# Reading a nanobody interface on a bacterial AMP-binding enzyme

A glutamate juts from a helix of the target, a bacterial AMP-binding enzyme (possibly just one domain of it), amid small hydrophobic residues and further acidic ones. The binder facing it is a 121-residue nanobody.

Target sequence: MKIRGFRIELGEIEACLLAAPGVREAAVVARHGQLVGYVVADDEALLAPLRERLQAQLPDYMVPARLMRLERMPLTPNRKLDRKALPEPQLQVRVREHV

Starting binder: QVQLVESGGRLVQTGGSLRLSCAASGDTDGILGMGWFRQAPGKEREFVAAIIFHRGKTYYADSVAGRFTISRDNAKNTVALQMNSLKPEDTAIYYCAAAEGISSFEDVDYWGQGTQVTVSS

Nothing here is measured: structures and effects on binding are all computed. Numbering runs sequentially along each chain, without an antibody scheme.

That glutamate is the target's E12, and at the start the binder's CDR2 loop surrounds it with I52, R55 and Y59. The binder's CDR3 meets target E14 and the strand from E25 to A27, while its framework residues F37 and F47 rest on target L18. Each mutant is made from, and compared with, the template: the best design so far.

## 1. Position 32

Up, down or flat: predicted binding after L32->H? Up. In CDR1, the binder's L32 only grazes target E9, whereas histidine packs against it and forms a hydrogen bond. A polar ring probably suits this carboxylate better than a hydrocarbon does. H32 joins the template.

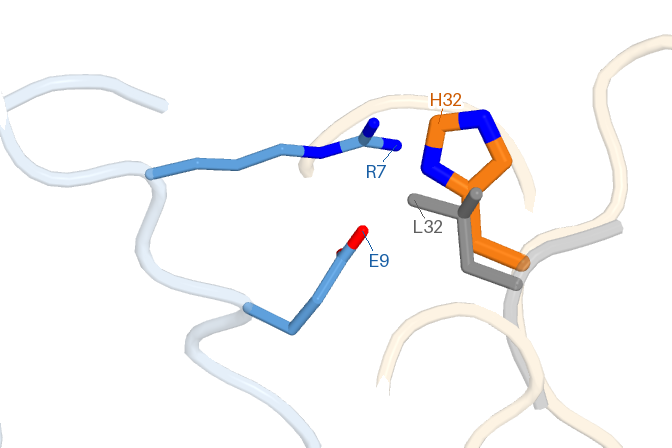
L32->H near target R7 and E9, with the old side chain gray, the new one orange and target residues blue. These views use one predicted model apiece and draw its polar contacts as dashes; the text goes by what most predictions agree on, which may be fewer bonds.

## 2. Position 105

What does F105->I do to predicted binding strength? It lowers it sharply. The template's F105, in CDR3, lies on target G11 and makes a backbone hydrogen bond to target E14. Glycine leaves room for a flat ring to approach a helix, which branched isoleucine may be unable to exploit. The mutant cannot be placed reliably, so this reading is tentative, and F105 stays.

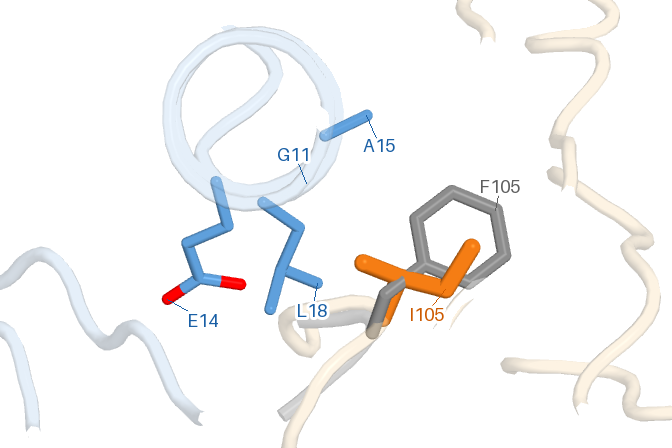
F105->I with target G11, E14, A15 and L18.

## 3. Position 106

Where does the E106->Y mutant land relative to the template? Above it, by prediction. The binder's E106, in CDR3, holds a negative charge close to that of target E25. Tyrosine hydrogen-bonds to E25 instead and extends the packing to target M73, L75 and L81. Relief from repulsion and added hydrophobic contact apparently outweigh the lost hydrogen bonds to target E14, A26 and, from binder S104, R83. Y106 is carried forward.

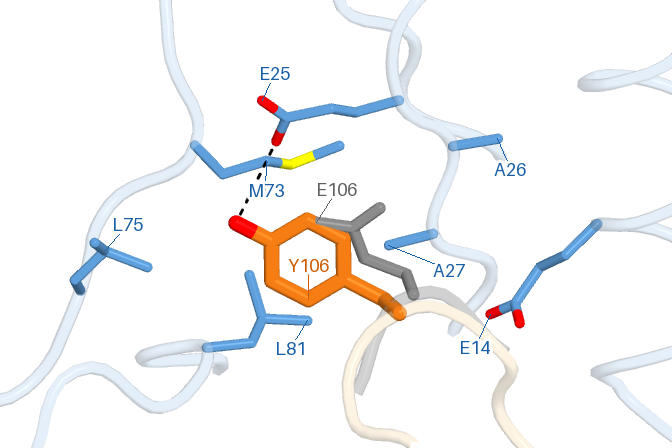
E106->Y among target E25, A27, M73, L75 and L81.

## 4. Positions 55 and 104

If built, would R55->P + S104->Y outbind the template? Probably not; it should fall far short. The binder's R55 forms a salt bridge with target E12 and packs on target P59 and M62, while proline scarcely reaches E12. In CDR3, Y104 packs on target E9 and G11 and hydrogen-bonds to E9, but binder H32 loses its own bond there. The missing salt bridge is a plausible cause, though the edits cannot be separated. Neither is kept.

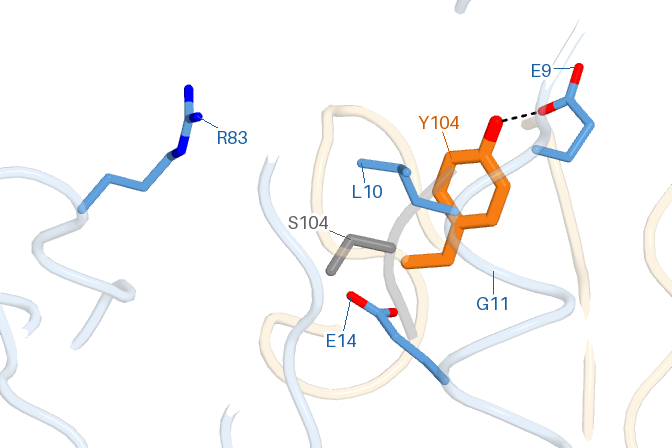
S104->Y with target E9, G11, E14 and R83.

## 5. Position 55

Is R55->W predicted to weaken binding? Yes, greatly. Tryptophan is large but uncharged, and it finds no lasting contact where the binder's arginine engages target E12, P59 and M62. Binder K57 picks up a salt bridge to E12, evidently a poor substitute. The template keeps R55.

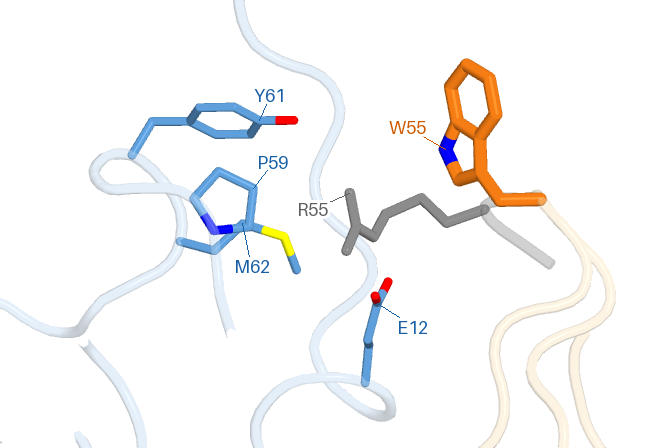
R55->W near target E12, P59, Y61 and M62.

## 6. Position 59

After Y59->R, is predicted binding up, down or flat? Far down. The binder's Y59 hydrogen-bonds to target E12 and packs on E12, A15, C16 and L58. Arginine gains a salt bridge to E12 and a hydrogen bond to the backbone of target Q57, but stops packing on E12 and L58. The ring's fit seems to matter more here than charge, and Y59 stays.

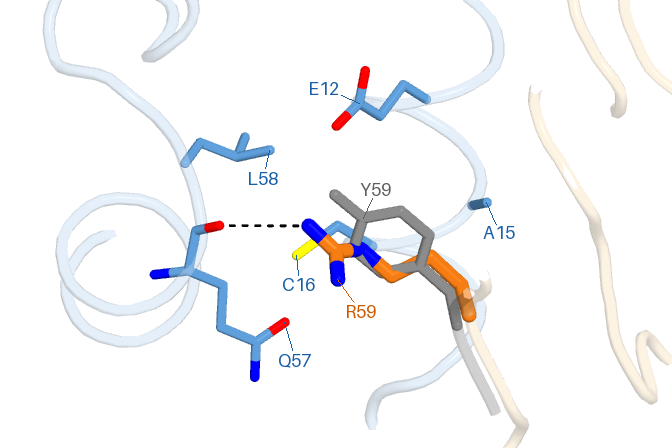
Y59->R with target E12, A15, C16, Q57 and L58.

## 7. Positions 105 and 107

How does F105->I + D107->E affect computed binding strength? It falls steeply. The binder's I105 has no stable contact to replace those with target G11 and E14. Further along CDR3, E107 gains a salt bridge to target R83 and packs on L81, giving up aspartate's packing on K80 and hydrogen bond to the L81 backbone. Binder H32 and R55 also lose contacts. F105->I alone already gives a large drop, so D107->E is hard to judge. Both are discarded.

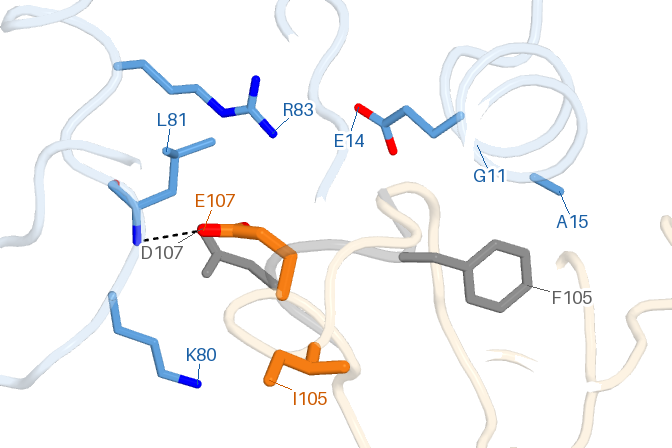
F105->I + D107->E with target G11, E14, K80, L81 and R83.

## 8. Position 59

Where is Y59->L predicted to stand against the template? Below it. Leucine preserves packing on target E12, A15 and C16, but cannot hydrogen-bond to E12 and no longer reaches target L58. Binder R55 also slips off target M62. Hydrophobic bulk appears to do only part of tyrosine's job, so the template is unchanged.

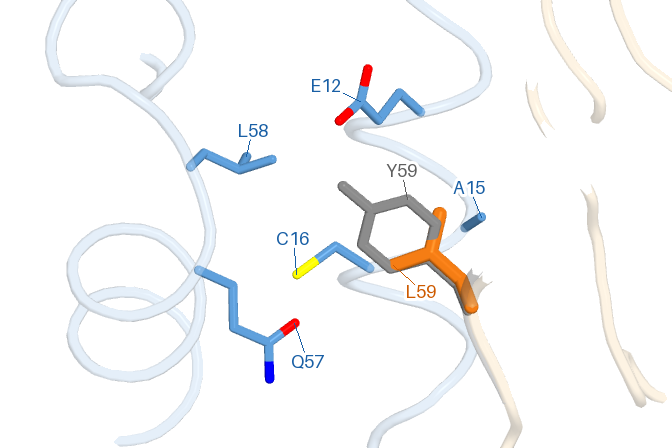
Y59->L with target E12, A15, C16 and L58.

## 9. Position 102

Would an I102->A mutant beat the template at binding? Probably not; the prediction has them about even. In CDR3, the binder's I102 packs on target M1, while alanine only brushes target E9 and L10. The contact at the chain's tip seems to be worth little. With nothing gained, I102 stays.

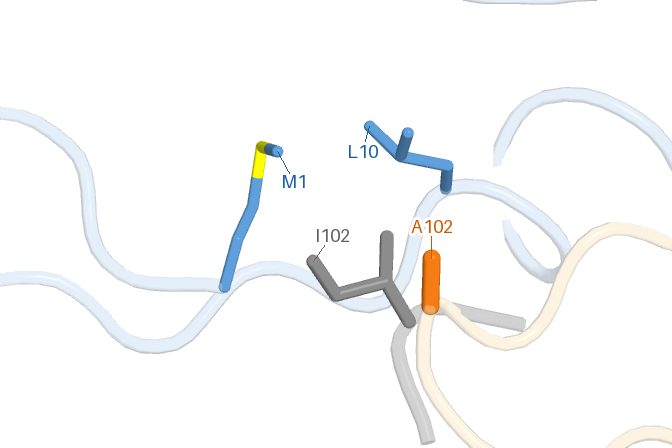
I102->A near target M1 and L10.

## 10. Position 101

Does G101->M weaken modelled binding? Yes, it does. The binder's G101, in CDR3, hardly meets target E9, and methionine merely skims target R7 and E9. Meanwhile, binder I52 loses its packing on E9. The added side chain may disturb its neighbours without finding a useful partner, and it is not kept.

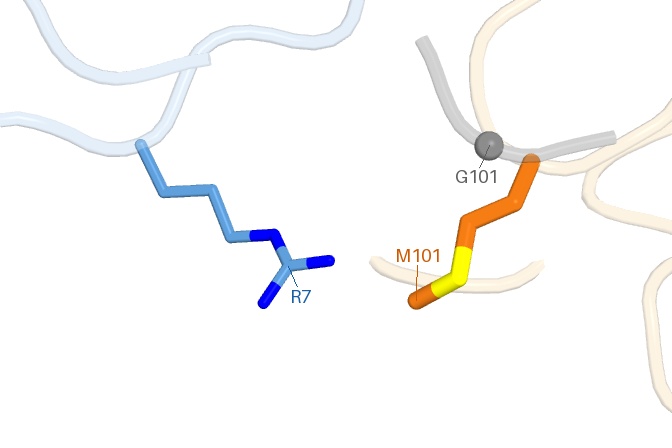
G101->M near target R7.

## 11. Position 105

Up, down or flat: computed binding after F105->I on the current template? Down, by a wide margin. Isoleucine fails to maintain phenylalanine's contacts with target G11 and E14. Binder D107 ends up near the like-charged E14, and binder I52 and I102 lose their packing on target E9 and M1. This suggests that the ring helps seat CDR3 in this pose. F105 stays.

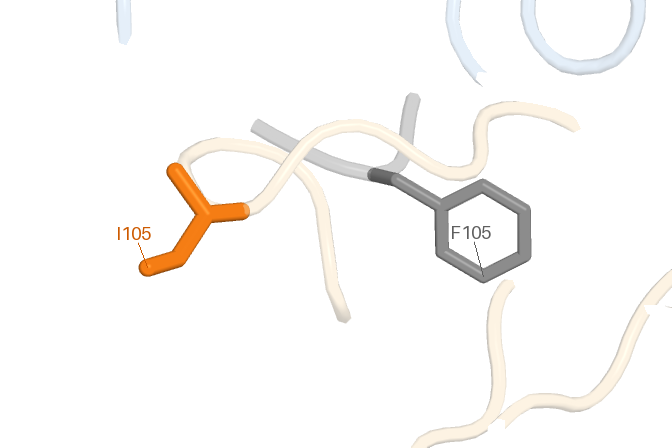
F105->I, with the old binder laid onto the new pose and no target residue close enough to draw.

## 12. Positions 55 and 59

What is the predicted impact of R55->H + Y59->K? Binding strength decreases greatly. The edits replace both the binder's salt-bridging arginine and its hydrogen-bonding tyrosine at target E12. Lysine could in principle pair with that glutamate, but no trustworthy pose emerges, so neither new contacts nor each edit's share can be read. The template stands.

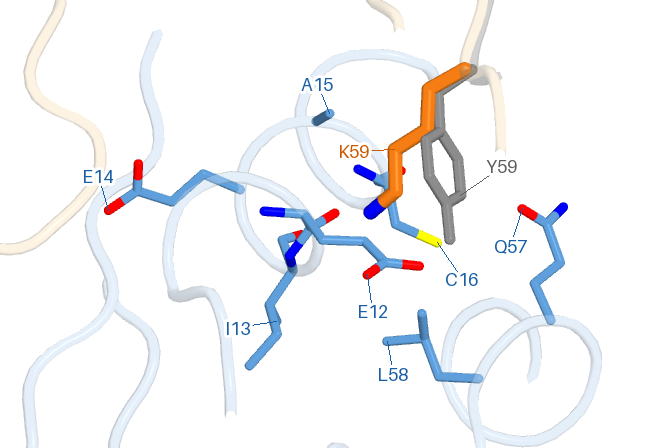
Y59->K, laid onto the earlier design's pose, with target E12, A15, C16, Q57 and L58.

## 13. Position 55

Where does R55->I land beside the template in predicted binding? Far below it. Isoleucine still packs on target E12, but without the salt bridge or the reach to target P59 and M62. Binder K57 pairs with E12, while binder I52 leaves it and H32 loses its bond to target E9. Length and positive charge both seem useful at this position, and R55 remains.

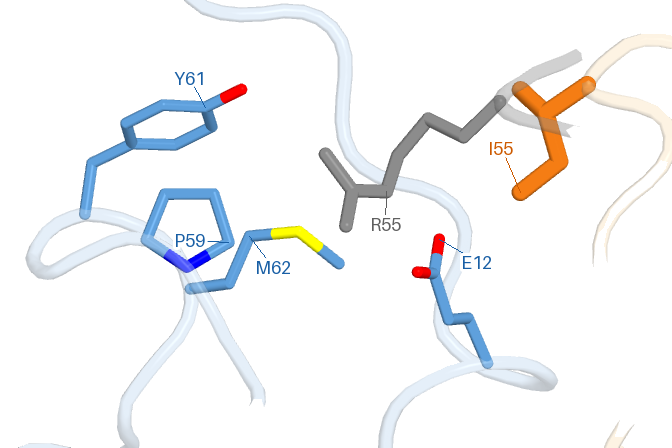
R55->I near target E12, P59, Y61 and M62.

## 14. Positions 101 and 102

Were G101->H + I102->F built, would it bind better than the template? Most likely, by prediction. The binder's H101 packs on target L10, E14 and R83 and hydrogen-bonds to the last two, where glycine offers almost nothing. F102 trades isoleucine's contact with target M1 for packing on A15 and a backbone hydrogen bond to E14.

The pose shifts. Binder S103 gains hydrogen bonds to target E14 and A26, and binder F37 settles on L18, while F47 leaves A15 and F105 lets go of G11 and E14. The richer polar network plausibly explains the gain, but neither edit can be credited alone. Both enter the template.

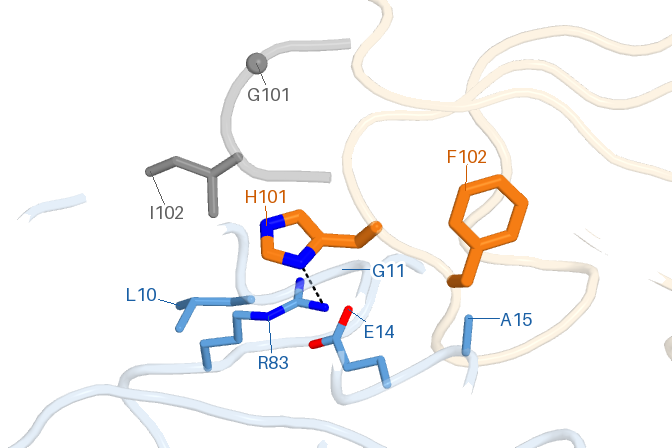
G101->H + I102->F with target L10, E14, A15 and R83, the old binder laid onto the new pose.

## 15. Positions 104 and 107

Is S104->V + D107->A expected to weaken binding? Yes, severely. The binder's S104 packs on target E25, and D107 now forms a salt bridge with target R83. In a shifted pose, valine sits on target E14 and alanine just touches L81. Binder H101 loses its bond to E14, and F37 and R55 lose packing. Removing two polar groups probably unsettles the network, though their shares are unknown. Neither edit is kept.

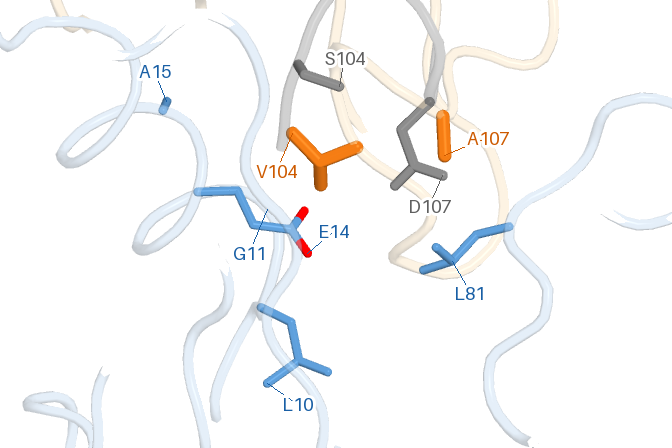
S104->V + D107->A with target L10, E14, A15 and L81, the old binder laid onto the new pose.

## 16. Positions 54 and 102

With H54->Y + F102->V, does predicted binding go up, down or stay flat? Down. In CDR2, tyrosine keeps the binder's contact with target R7 but drops E9. V102 holds neither of phenylalanine's contacts with target E14 and A15. The pose moves, taking binder H101 off E14 while S104 bonds to it and F105 returns to target G11. The smaller residue may undo the CDR3 arrangement, but the edit at 54 could also contribute. The template stands.

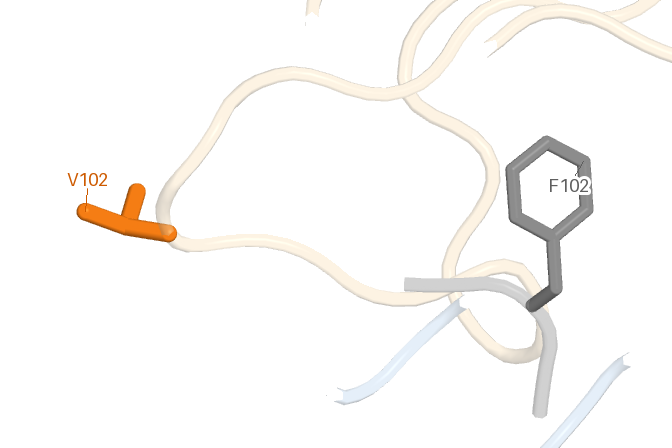
F102->V, with the old binder laid onto the new pose and no target residue close enough to draw.

## 17. Position 55

What effect does R55->F have on modelled binding strength? It decreases markedly. Phenylalanine cannot reproduce the binder's salt bridge to target E12. The mutant has no dependable pose to inspect, but the result matches those for tryptophan and isoleucine. R55 is retained.

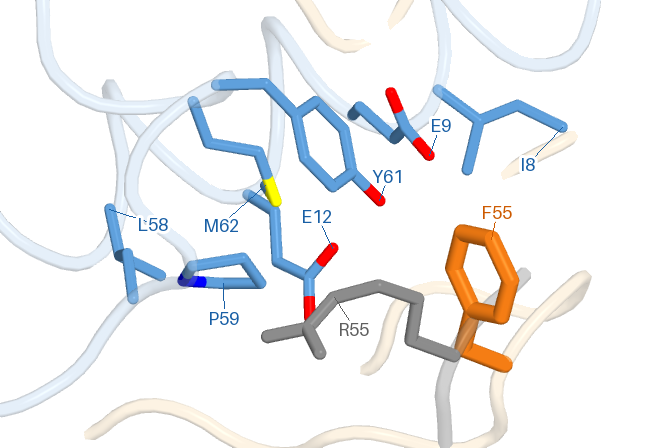
R55->F with target E9, E12, L58, P59 and M62.

## 18. Position 59

Where does Y59->N fall relative to the template? Far below it in predicted binding. Asparagine still touches target A15 and C16, but neither packs on nor hydrogen-bonds to E12, probably because it is too short. Binder I52 gains contact with target G11, while binder F37, R55 and F102 all lose packing. Y59 stays.

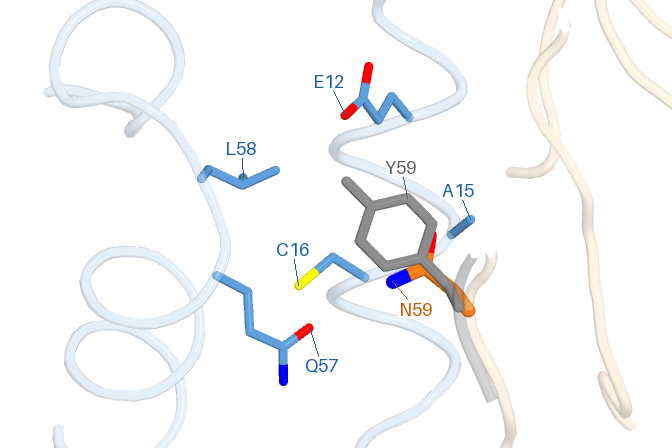
Y59->N with target E12, A15, C16, Q57 and L58.

## What this target wants from a binder

The best design is mutant 14, carrying L32->H + G101->H + I102->F + E106->Y. It is predicted to bind far better than the start, with moderate confidence in the modelled interface.

Final binder: QVQLVESGGRLVQTGGSLRLSCAASGDTDGIHGMGWFRQAPGKEREFVAAIIFHRGKTYYADSVAGRFTISRDNAKNTVALQMNSLKPEDTAIYYCAAAEHFSSFYDVDYWGQGTQVTVSS

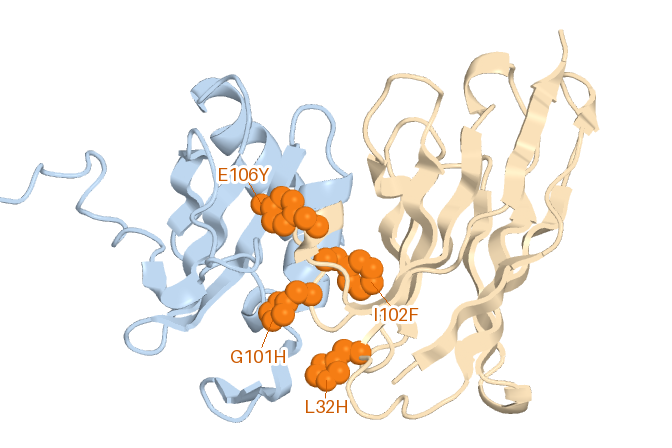
The whole final complex, with the target pale blue, the binder pale orange and side chains that differ from the start as orange spheres.

At target E12, the predictions favor a long, positive arginine at binder position 55, reaching on to target P59 and M62. Beside it they favor tyrosine at 59, which combines a hydrogen bond with packing along the helix. Every replacement tried at either position fares worse.

Near the other acidic residues, they favor rings that can hydrogen-bond: binder H32 at target E9 and binder Y106 at target E25, where it also covers L75. Around target E14 and R83, the preferred arrangement has binder H101 and F102, tested as a pair, supported by S103 and D107. The binder's F37 and F47 cover target L18, and its D62 pairs with target R53, though no edit tests these.

The predictions argue against placing an acid beside target E25, swapping binder R55 for a hydrophobic residue, or adding bulk that finds no partner. They also disfavor isoleucine for binder F105, although that evidence predates the final pose, in which the ring has left G11. Finally, a new salt bridge does not necessarily repay lost packing, as Y59->R shows.